# Reshaping a nanobody against a HigA family antidote protein

A phenylalanine on a helix sits at the heart of this binding site, its ring within reach of more than one nanobody loop. It belongs to the target, a HigA family addiction module antidote protein from *Synechococcus lacustris*.

Target sequence: MLLDAAGCLNDRSTTVITSRPPISPGEVLKEEFLDPLGINTYRLCKDTGLRATQVGEIIRGKRAITDETDALLCRYLGLSRGFWRRMQVGYDSRRKDRDLQRLEARVIPFKELLQQECQASERAGC

Starting nanobody: QVQLVESGGGLVQAGGSLRLSCAASGSVYDIASMGWYRQAPGKQRELVAAIIGESTEKYADSVKGRFTISRDNAKNTVYLQMNSLKPGDTAVYYCNLKMLPNYYYAEYWGQGTQVTVSS

Folding the sequences together gives this model.
Amino acid sequence: MLLDAAGCLNDRSTTVITSRPPISPGEVLKEEFLDPLGINTYRLCKDTGLRATQVGEIIRGKRAITDETDALLCRYLGLSRGFWRRMQVGYDSRRKDRDLQRLEARVIPFKELLQQECQASERAGC
Amino acid sequence: QVQLVESGGGLVQAGGSLRLSCAASGSVYDIASMGWYRQAPGKQRELVAAIIGESTEKYADSVKGRFTISRDNAKNTVYLQMNSLKPGDTAVYYCNLKMLPNYYYAEYWGQGTQVTVSS
Repeated sequence: MLLDAAGCLNDRSTTVITSRPPISPGEVLKEEFLDPLGINTYRLCKDTGLRATQVGEIIRGKRAITDETDALLCRYLGLSRGFWRRMQVGYDSRRKDRDLQRLEARVIPFKELLQQECQASERAGC
Repeated sequence: QVQLVESGGGLVQAGGSLRLSCAASGSVYDIASMGWYRQAPGKQRELVAAIIGESTEKYADSVKGRFTISRDNAKNTVYLQMNSLKPGDTAVYYCNLKMLPNYYYAEYWGQGTQVTVSS
């Protein structure tokens, strides 16, 4: 049985998918780009203008990657603009899923409201 | 959905050459890296070569100077040219793709292709 990118089981004839729990964009930055390319924090900051505390917080998952940071990292590492932002959105969404489900429960779908309004009119003698 | 299809493995005598290819099909975009790992029986899977980001090549020390990785971006295909092969290169070679296909960073593996180098 094969796992897909999100860790779900999937049937693929030529691909073995291994996926892990959601990893932060900072972890991906450090483990998949900085470390393999031999880029330490000093060089990253010098070459991109990012601050050391900012980079450290991103790597530890304590700071989200913004549009400005994404643009600098993408140009530096040869990635398409938005790469880090899109990853940040996915990471944040997975972490907040239970809270978002609670928020969604506060809202009645519009179609259900229309049905309720129709039923109320029928009782009132539409 | 992404599928990785490897080809080019086989049996070769020491000193010979092989060229592996791996084509990624499906919704492929935002590639972080693409490359090759290998695993011999009873050993851990190890990096052989990868292209990280747009064009930066990384090689295992044991293959530097003998193996060359390249990528055809139009076909989403990565190649591994293996020259001066040694019996110690015998392993199953796996294609690896790391990318952000939507909003979720993901890693994909091929099913592997056997490379056997006889003395």

Residues are numbered sequentially along each chain, not by an antibody scheme. All structures and effects on binding were computed with a predictive model, and none was measured.

At the start, that ring, target Phe83, met binder Asp30 and Ala32 from CDR1 and Leu100 and Tyr105 from CDR3. CDR2 covered target Phe33, Leu37 and Gly78, while binder Asp30 and Lys98 formed salt bridges with target Arg86 and Glu32, respectively. Each mutant was made from, and compared with, the best design up to that point, called the working design.

## Tyrosine 105 to leucine

This CDR3 replacement was predicted to improve binding. The tyrosine had rested against target Val28, Phe83 and Met87, whereas leucine met Val28 and Glu32. The nanobody shifted, losing contacts with target Thr15, Ile17 and Arg86. A smaller hydrophobic side chain may have let it settle better, though the contacts alone do not explain the gain. Leu105 was carried forward.

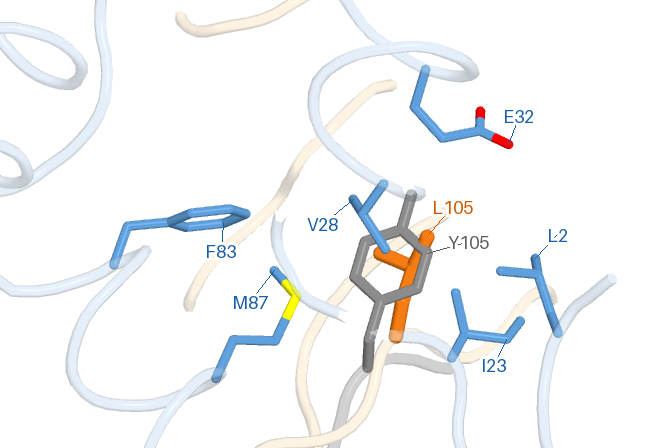
Tyrosine 105 (gray) to leucine (orange), with target residues in blue, including Val28, Glu32, Phe83 and Met87. Only one of the repeated predictions is pictured each time, with dashes for its possible hydrogen bonds; the discussion ignores those that don't recur across predictions.

## Threonine 56 to tryptophan and glutamate 107 to tyrosine

Predicted affinity fell with this pair. In CDR2, tryptophan lay against target Leu37, as threonine had. In CDR3, Glu107 had no steady partner in the working design, and tyrosine added a hydrogen bond to target Glu32. However, the pose moved and binder Lys58 lost its hydrogen bond to the target Pro36 backbone. Either replacement could have been responsible, and neither was kept.

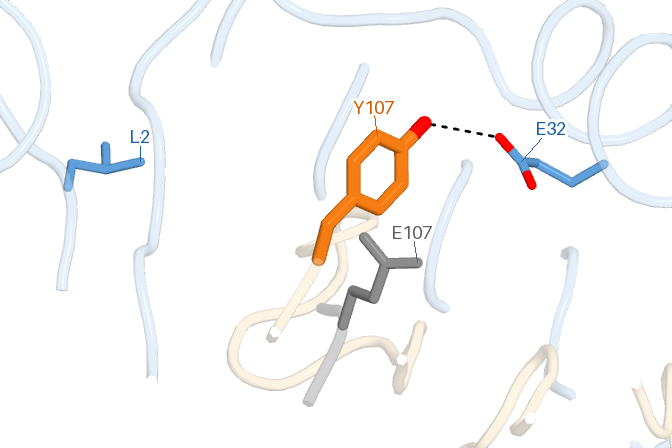
Glutamate 107 to tyrosine, with target Leu2 and Glu32.

## Glycine 53 to isoleucine

Isoleucine at this CDR2 position was predicted to weaken binding greatly. Glycine had only grazed target Phe33, Leu77, Gly78 and Leu79, and the mutant could not be placed with confidence. Such light contact may signal a close backbone approach with little room for a branched side chain. Glycine stayed.

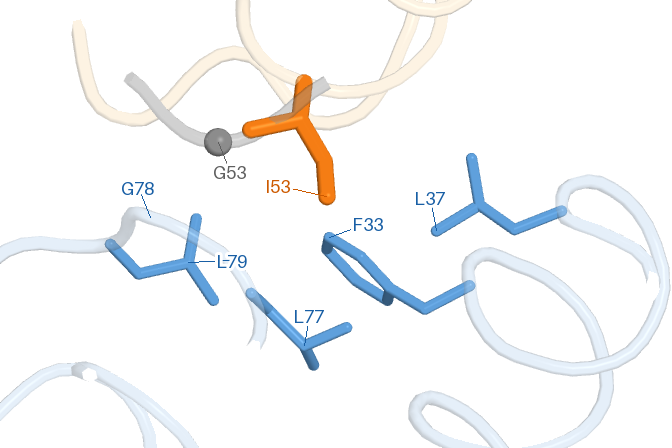
Glycine 53 to isoleucine, with target Phe33, Leu37 and Leu77 to Leu79.

## Lysine 98 to serine

This CDR3 mutant was expected to be a much weaker binder and was discarded. Lysine had lain along target Glu32 and formed a salt bridge with it. Serine, short and uncharged, scarcely reached that glutamate in a shifted pose, suggesting that lysine's reach and charge mattered.

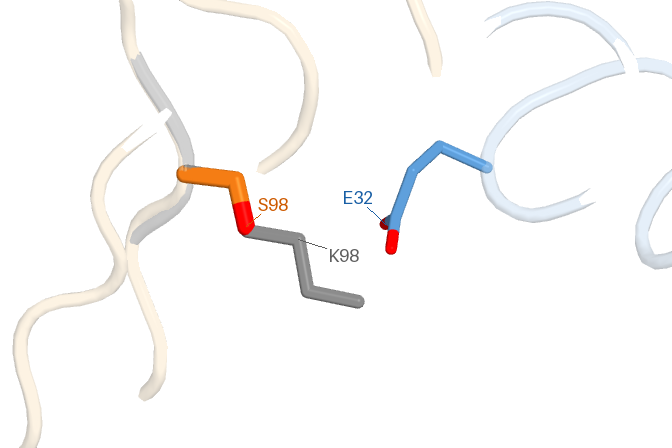
Lysine 98 to serine near target Glu32, with the old binder overlaid on the new pose.

## Glycine 53 to asparagine

Asparagine here was predicted to be strongly deleterious. Glycine's light contact with target Phe33 and the Leu77 to Leu79 loop gave way to a complex with no reliable arrangement. A polar side chain thus fared as poorly as a hydrophobic one, pointing to size or backbone geometry as the constraint. The working design was unchanged.

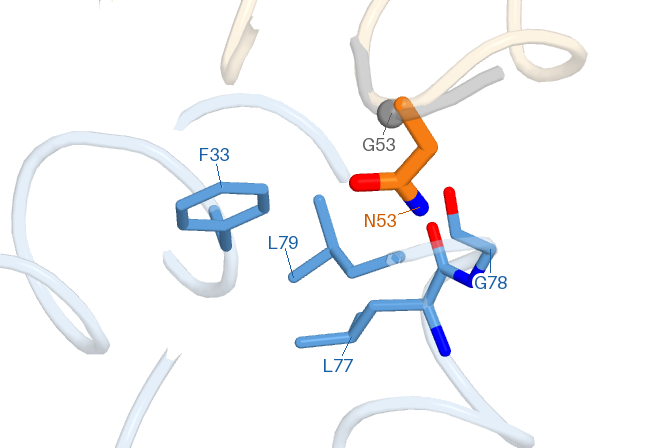
Glycine 53 to asparagine, overlaid on the earlier pose beside target Phe33 and Leu77 to Leu79.

## Lysine 98 to arginine

With arginine in this CDR3 position, predicted affinity fell sharply. The salt bridge to target Glu32 survived, but the nanobody moved. Binder Glu54 gained contacts with target Leu79 and Ser80, while binder Ala32 left target Phe83 and binder Leu105 left target Val28. Charge alone was apparently insufficient, and the bulkier guanidinium group may have disturbed the hydrophobic fit. Lysine was retained.

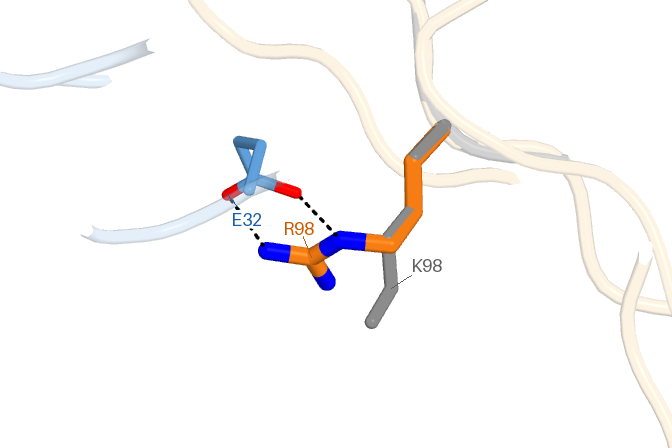
Lysine 98 to arginine near target Glu32, with the old binder overlaid on the new pose.

## Glutamate 54 to aspartate, threonine 56 to glycine and tyrosine 104 to aspartate

Together, these replacements were predicted to strengthen binding. In CDR2, Asp54 preserved the backbone hydrogen bond with target Gly78, while Gly56 gave up most contact with target Leu37. In CDR3, Tyr104 had leaned on target Gly90 and Arg94 and hydrogen-bonded to the Gly90 backbone. Aspartate stayed against Arg94 and formed a salt bridge with it.

As the pose adjusted, target Pro36 gained contact with binder Ile52 and lost its bond to binder Lys58. The new charge pair plausibly helped, but its effect was not isolated. All three replacements entered the working design.

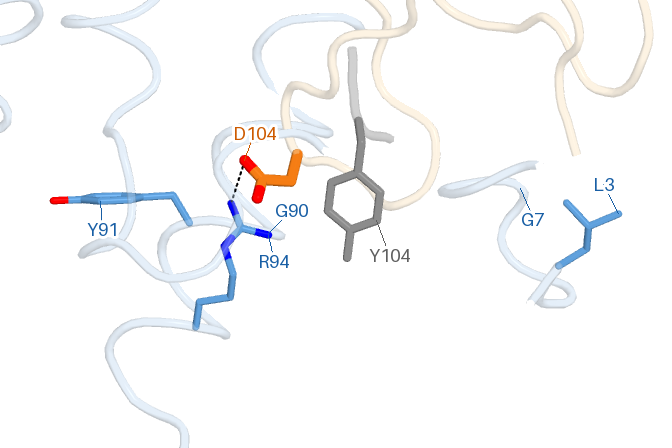
Tyrosine 104 to aspartate, with target residues including Gly90, Tyr91 and Arg94.

## Isoleucine 52 to methionine, glycine 53 to asparagine and tyrosine 108 to phenylalanine

This combination was predicted to impair binding severely and was dropped. Binder Ile52 had covered target Phe33, Pro36 and Leu37, but in the shifted pose methionine met Gly78 and Leu79. Binder Asn53 hydrogen-bonded to target Ser80, CDR3 position 108 lost its faint contact with target Val16, and CDR1 lost some packing against target Phe33 and Phe83. Asn53 is a likely contributor, given its earlier result alone.

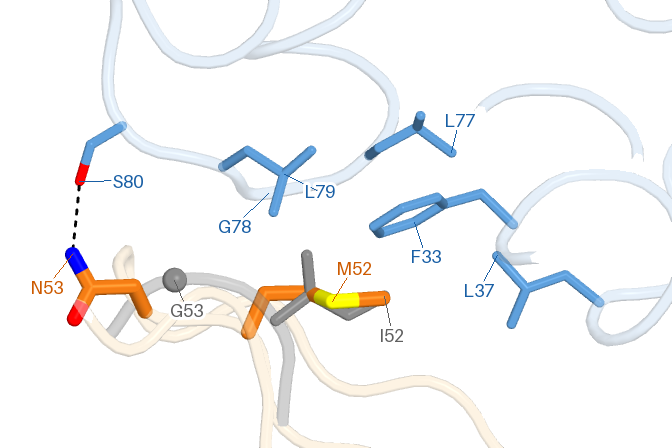
Isoleucine 52 to methionine and glycine 53 to asparagine near target Phe33, Leu37 and Leu77 to Ser80, with the old binder overlaid on the new pose.

## Glutamate 57 to leucine and proline 101 to aspartate

The pair was predicted to be beneficial. Position 57 in CDR2 only brushed target Leu37 before and after, and position 101 in CDR3 had no steady partner either way. The pose shifted, bringing binder Tyr103 against target Gly90, while binder Asp104 lost its packing against target Arg94 but kept the salt bridge. Direct contacts do not explain the gain, which might reflect altered loop shape. Both replacements were adopted.

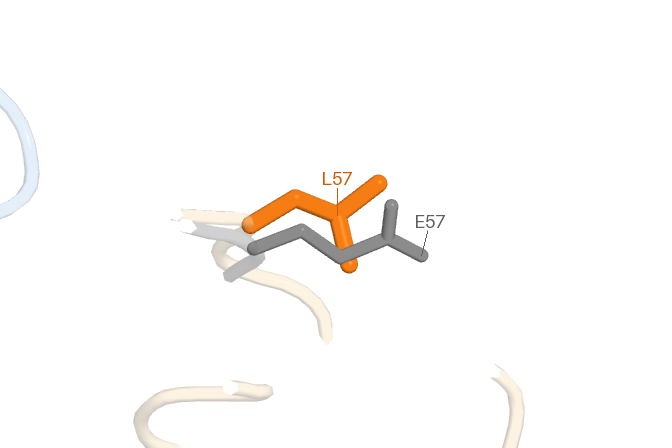
Glutamate 57 to leucine, with no target residue close enough to be drawn.

## Glycine 56 to histidine and leucine 57 to histidine

These CDR2 histidines were predicted to weaken binding and were not kept. His56 pressed against target Leu37, which glycine had merely skimmed, while position 57 lost its slight contact there. Despite added packing elsewhere, the shifted pose cost binder Asp54 a backbone hydrogen bond with target Leu77 and drew binder Tyr103 off target Val89 and Gly90. Those losses may have outweighed the gains.

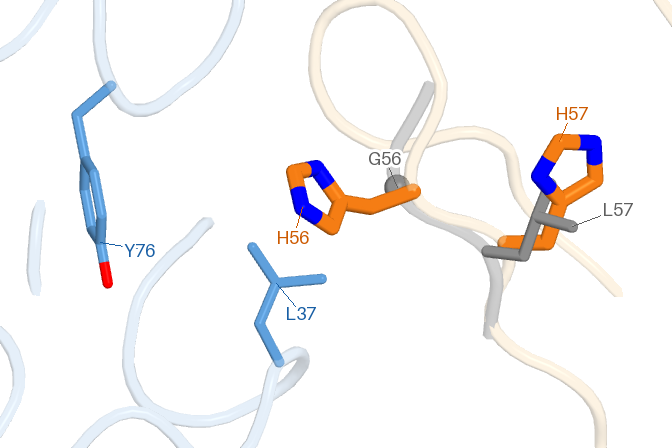
Glycine 56 and leucine 57 to histidine near target Leu37 and Tyr76, with the old binder overlaid on the new pose.

## Glycine 53 to isoleucine and tyrosine 103 to phenylalanine

This mutant was expected to be a weaker binder. In CDR3, phenylalanine kept tyrosine's contacts with target Arg86, Val89 and Gly90. In CDR2, isoleucine packed against the target residues that glycine had grazed, but neighbouring Asp54 lost its backbone hydrogen bonds with target Leu77 and Gly78. Binder Ala32 also left target Phe83. The added bulk probably wedged the backbones apart, and neither replacement was retained.

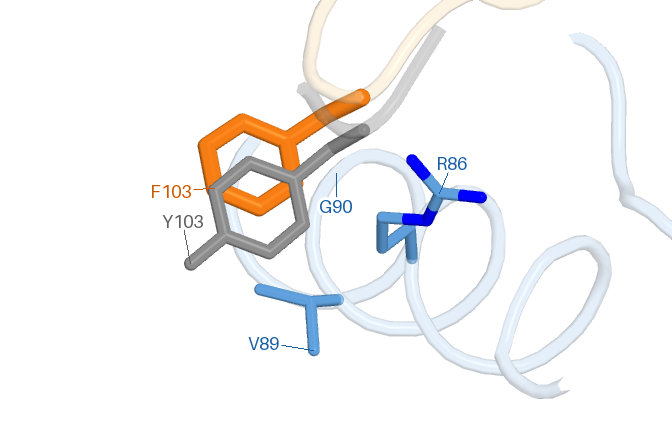
Tyrosine 103 to phenylalanine, with target Arg86, Val89 and Gly90.

## Aspartate 30 to glutamine, glycine 53 to aspartate and tyrosine 103 to histidine

Predicted affinity fell steeply with these replacements, one in each CDR, and all were rejected. No trustworthy pose emerged, so the new contacts are unknown. Glutamine removed the charge that had paired with target Arg86, and histidine replaced the larger ring lying along target Arg86, Val89 and Gly90. Losing binder Gly53 may have been enough by itself.

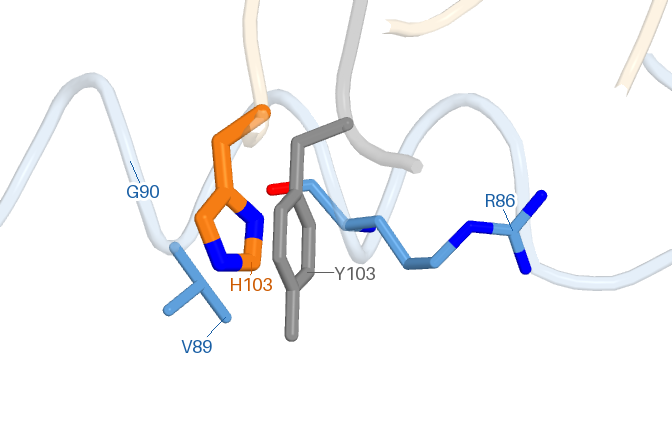
Tyrosine 103 to histidine, with target Arg86, Val89 and Gly90.

## Glycine 53 to aspartate and aspartate 104 to asparagine

This pair was predicted to be highly deleterious and was set aside. Binder Asp53 made only glancing contact with target Phe33 and Leu77, and the shifted pose again lacked the backbone bonds from binder Asp54 to the target loop. In CDR3, asparagine reduced the salt bridge with target Arg94 to a hydrogen bond. Both changes could have contributed.

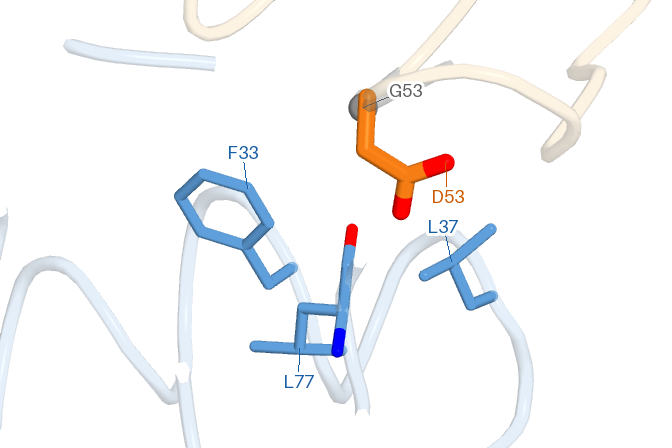
Glycine 53 to aspartate near target Phe33, Leu37 and Leu77, with the old binder overlaid on the new pose.

## Aspartate 30 to serine and leucine 100 to asparagine

These replacements were predicted to be neutral together. In CDR1, serine lost contact with target Phe83 and exchanged the salt bridge to target Arg86 for a hydrogen bond. In CDR3, asparagine kept leucine's contacts with target Phe83 and Met87 and added a hydrogen bond to the Phe83 backbone. Both positions may be tolerant, or a gain may have offset a loss. The working design stood.

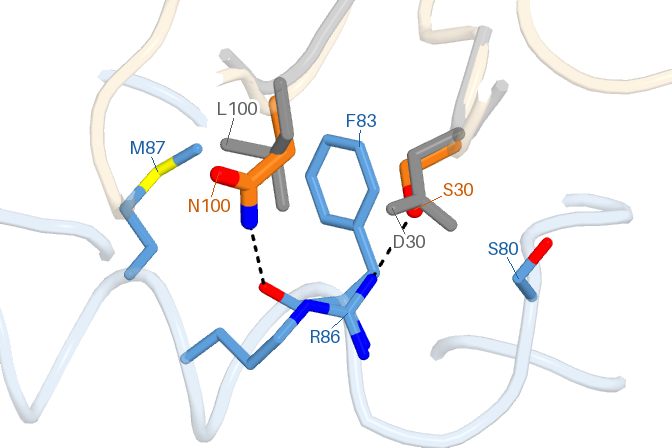
Aspartate 30 to serine and leucine 100 to asparagine, with target Ser80, Phe83, Arg86 and Met87.

## Isoleucine 52 to valine, glycine 53 to proline and leucine 100 to tyrosine

This mutant was expected to be a far weaker binder and was not pursued. Without a dependable pose, its contacts offer no explanation. Valine shortened the side chain that had covered target Phe33, Pro36 and Leu37, proline restricted the CDR2 backbone, and tyrosine added bulk where leucine had met target Phe83 and Met87. The result matched the pattern of other mutants lacking Gly53.

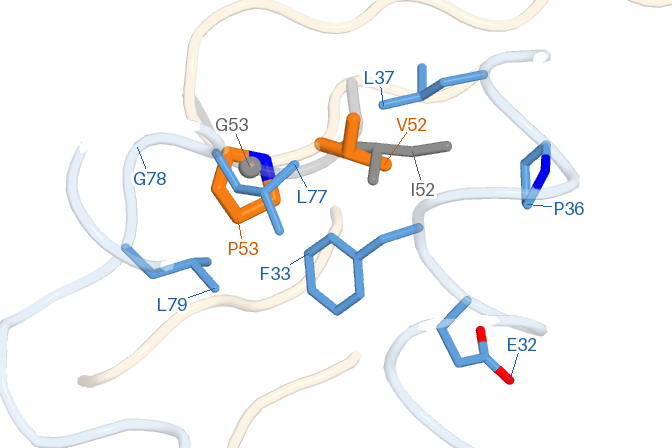
Isoleucine 52 to valine and glycine 53 to proline, overlaid on the earlier pose near target Phe33, Pro36, Leu37 and Leu77 to Leu79.

## Isoleucine 52 to lysine

Predicted affinity was essentially unchanged by this CDR2 replacement. Lysine preserved isoleucine's contacts with target Phe33, Pro36 and Leu37, presumably through its hydrocarbon stem. It also reached target Glu32, forming a salt bridge and a hydrogen bond to its backbone. The cost of taking charged groups out of water may have cancelled the benefit. Isoleucine stayed.

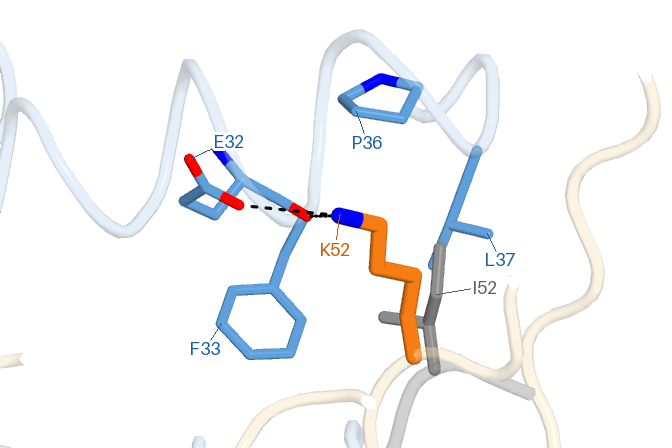
Isoleucine 52 to lysine, with target Glu32, Phe33, Pro36 and Leu37.

## The resulting design

The best design overall carried glutamate 54 to aspartate, threonine 56 to glycine, glutamate 57 to leucine, proline 101 to aspartate, tyrosine 104 to aspartate and tyrosine 105 to leucine. Its interface was modelled with confidence, and it was expected to be a much stronger binder than the starting nanobody.

Final sequence: QVQLVESGGGLVQAGGSLRLSCAASGSVYDIASMGWYRQAPGKQRELVAAIIGDSGLKYADSVKGRFTISRDNAKNTVYLQMNSLKPGDTAVYYCNLKMLDNYDLAEYWGQGTQVTVSS

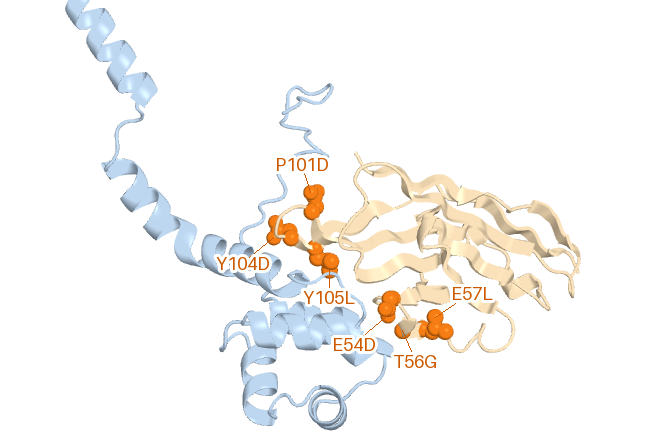
The whole final complex, with the target pale blue, the binder pale orange and the side chains that differ from the start as orange spheres.

## What this target wants from a binder

The predictions favor covering the target's hydrophobic face, with binder Ala32 against target Phe33 and Phe83, binder Ile52 against target Phe33, Pro36 and Leu37, and binder Leu100 against target Phe83 and Met87. There was some latitude where packing survived, as with lysine at 52, or asparagine at 100 alongside serine at 30. Leucine was preferred to tyrosine at binder position 105, and an aromatic ring at 103 lay along target Arg86, Val89 and Gly90.

Around that face, the predictions favor lysine at binder position 98, paired with target Glu32, and glycine at 53, which appears to let binder Asp54 bond backbone to backbone with target Leu77 and Gly78. Aspartate at 104, facing target Arg94, is supported only as part of a combination, as are the replacements at 54, 56, 57 and 101.

They argue against serine or arginine at 98 and against replacing Gly53, since every mutant that did so had lower predicted affinity. Large rings at 56 were also disfavored, though tested only alongside other replacements. An added contact was a poor guide to predicted binding when it came with a loss of the existing fit.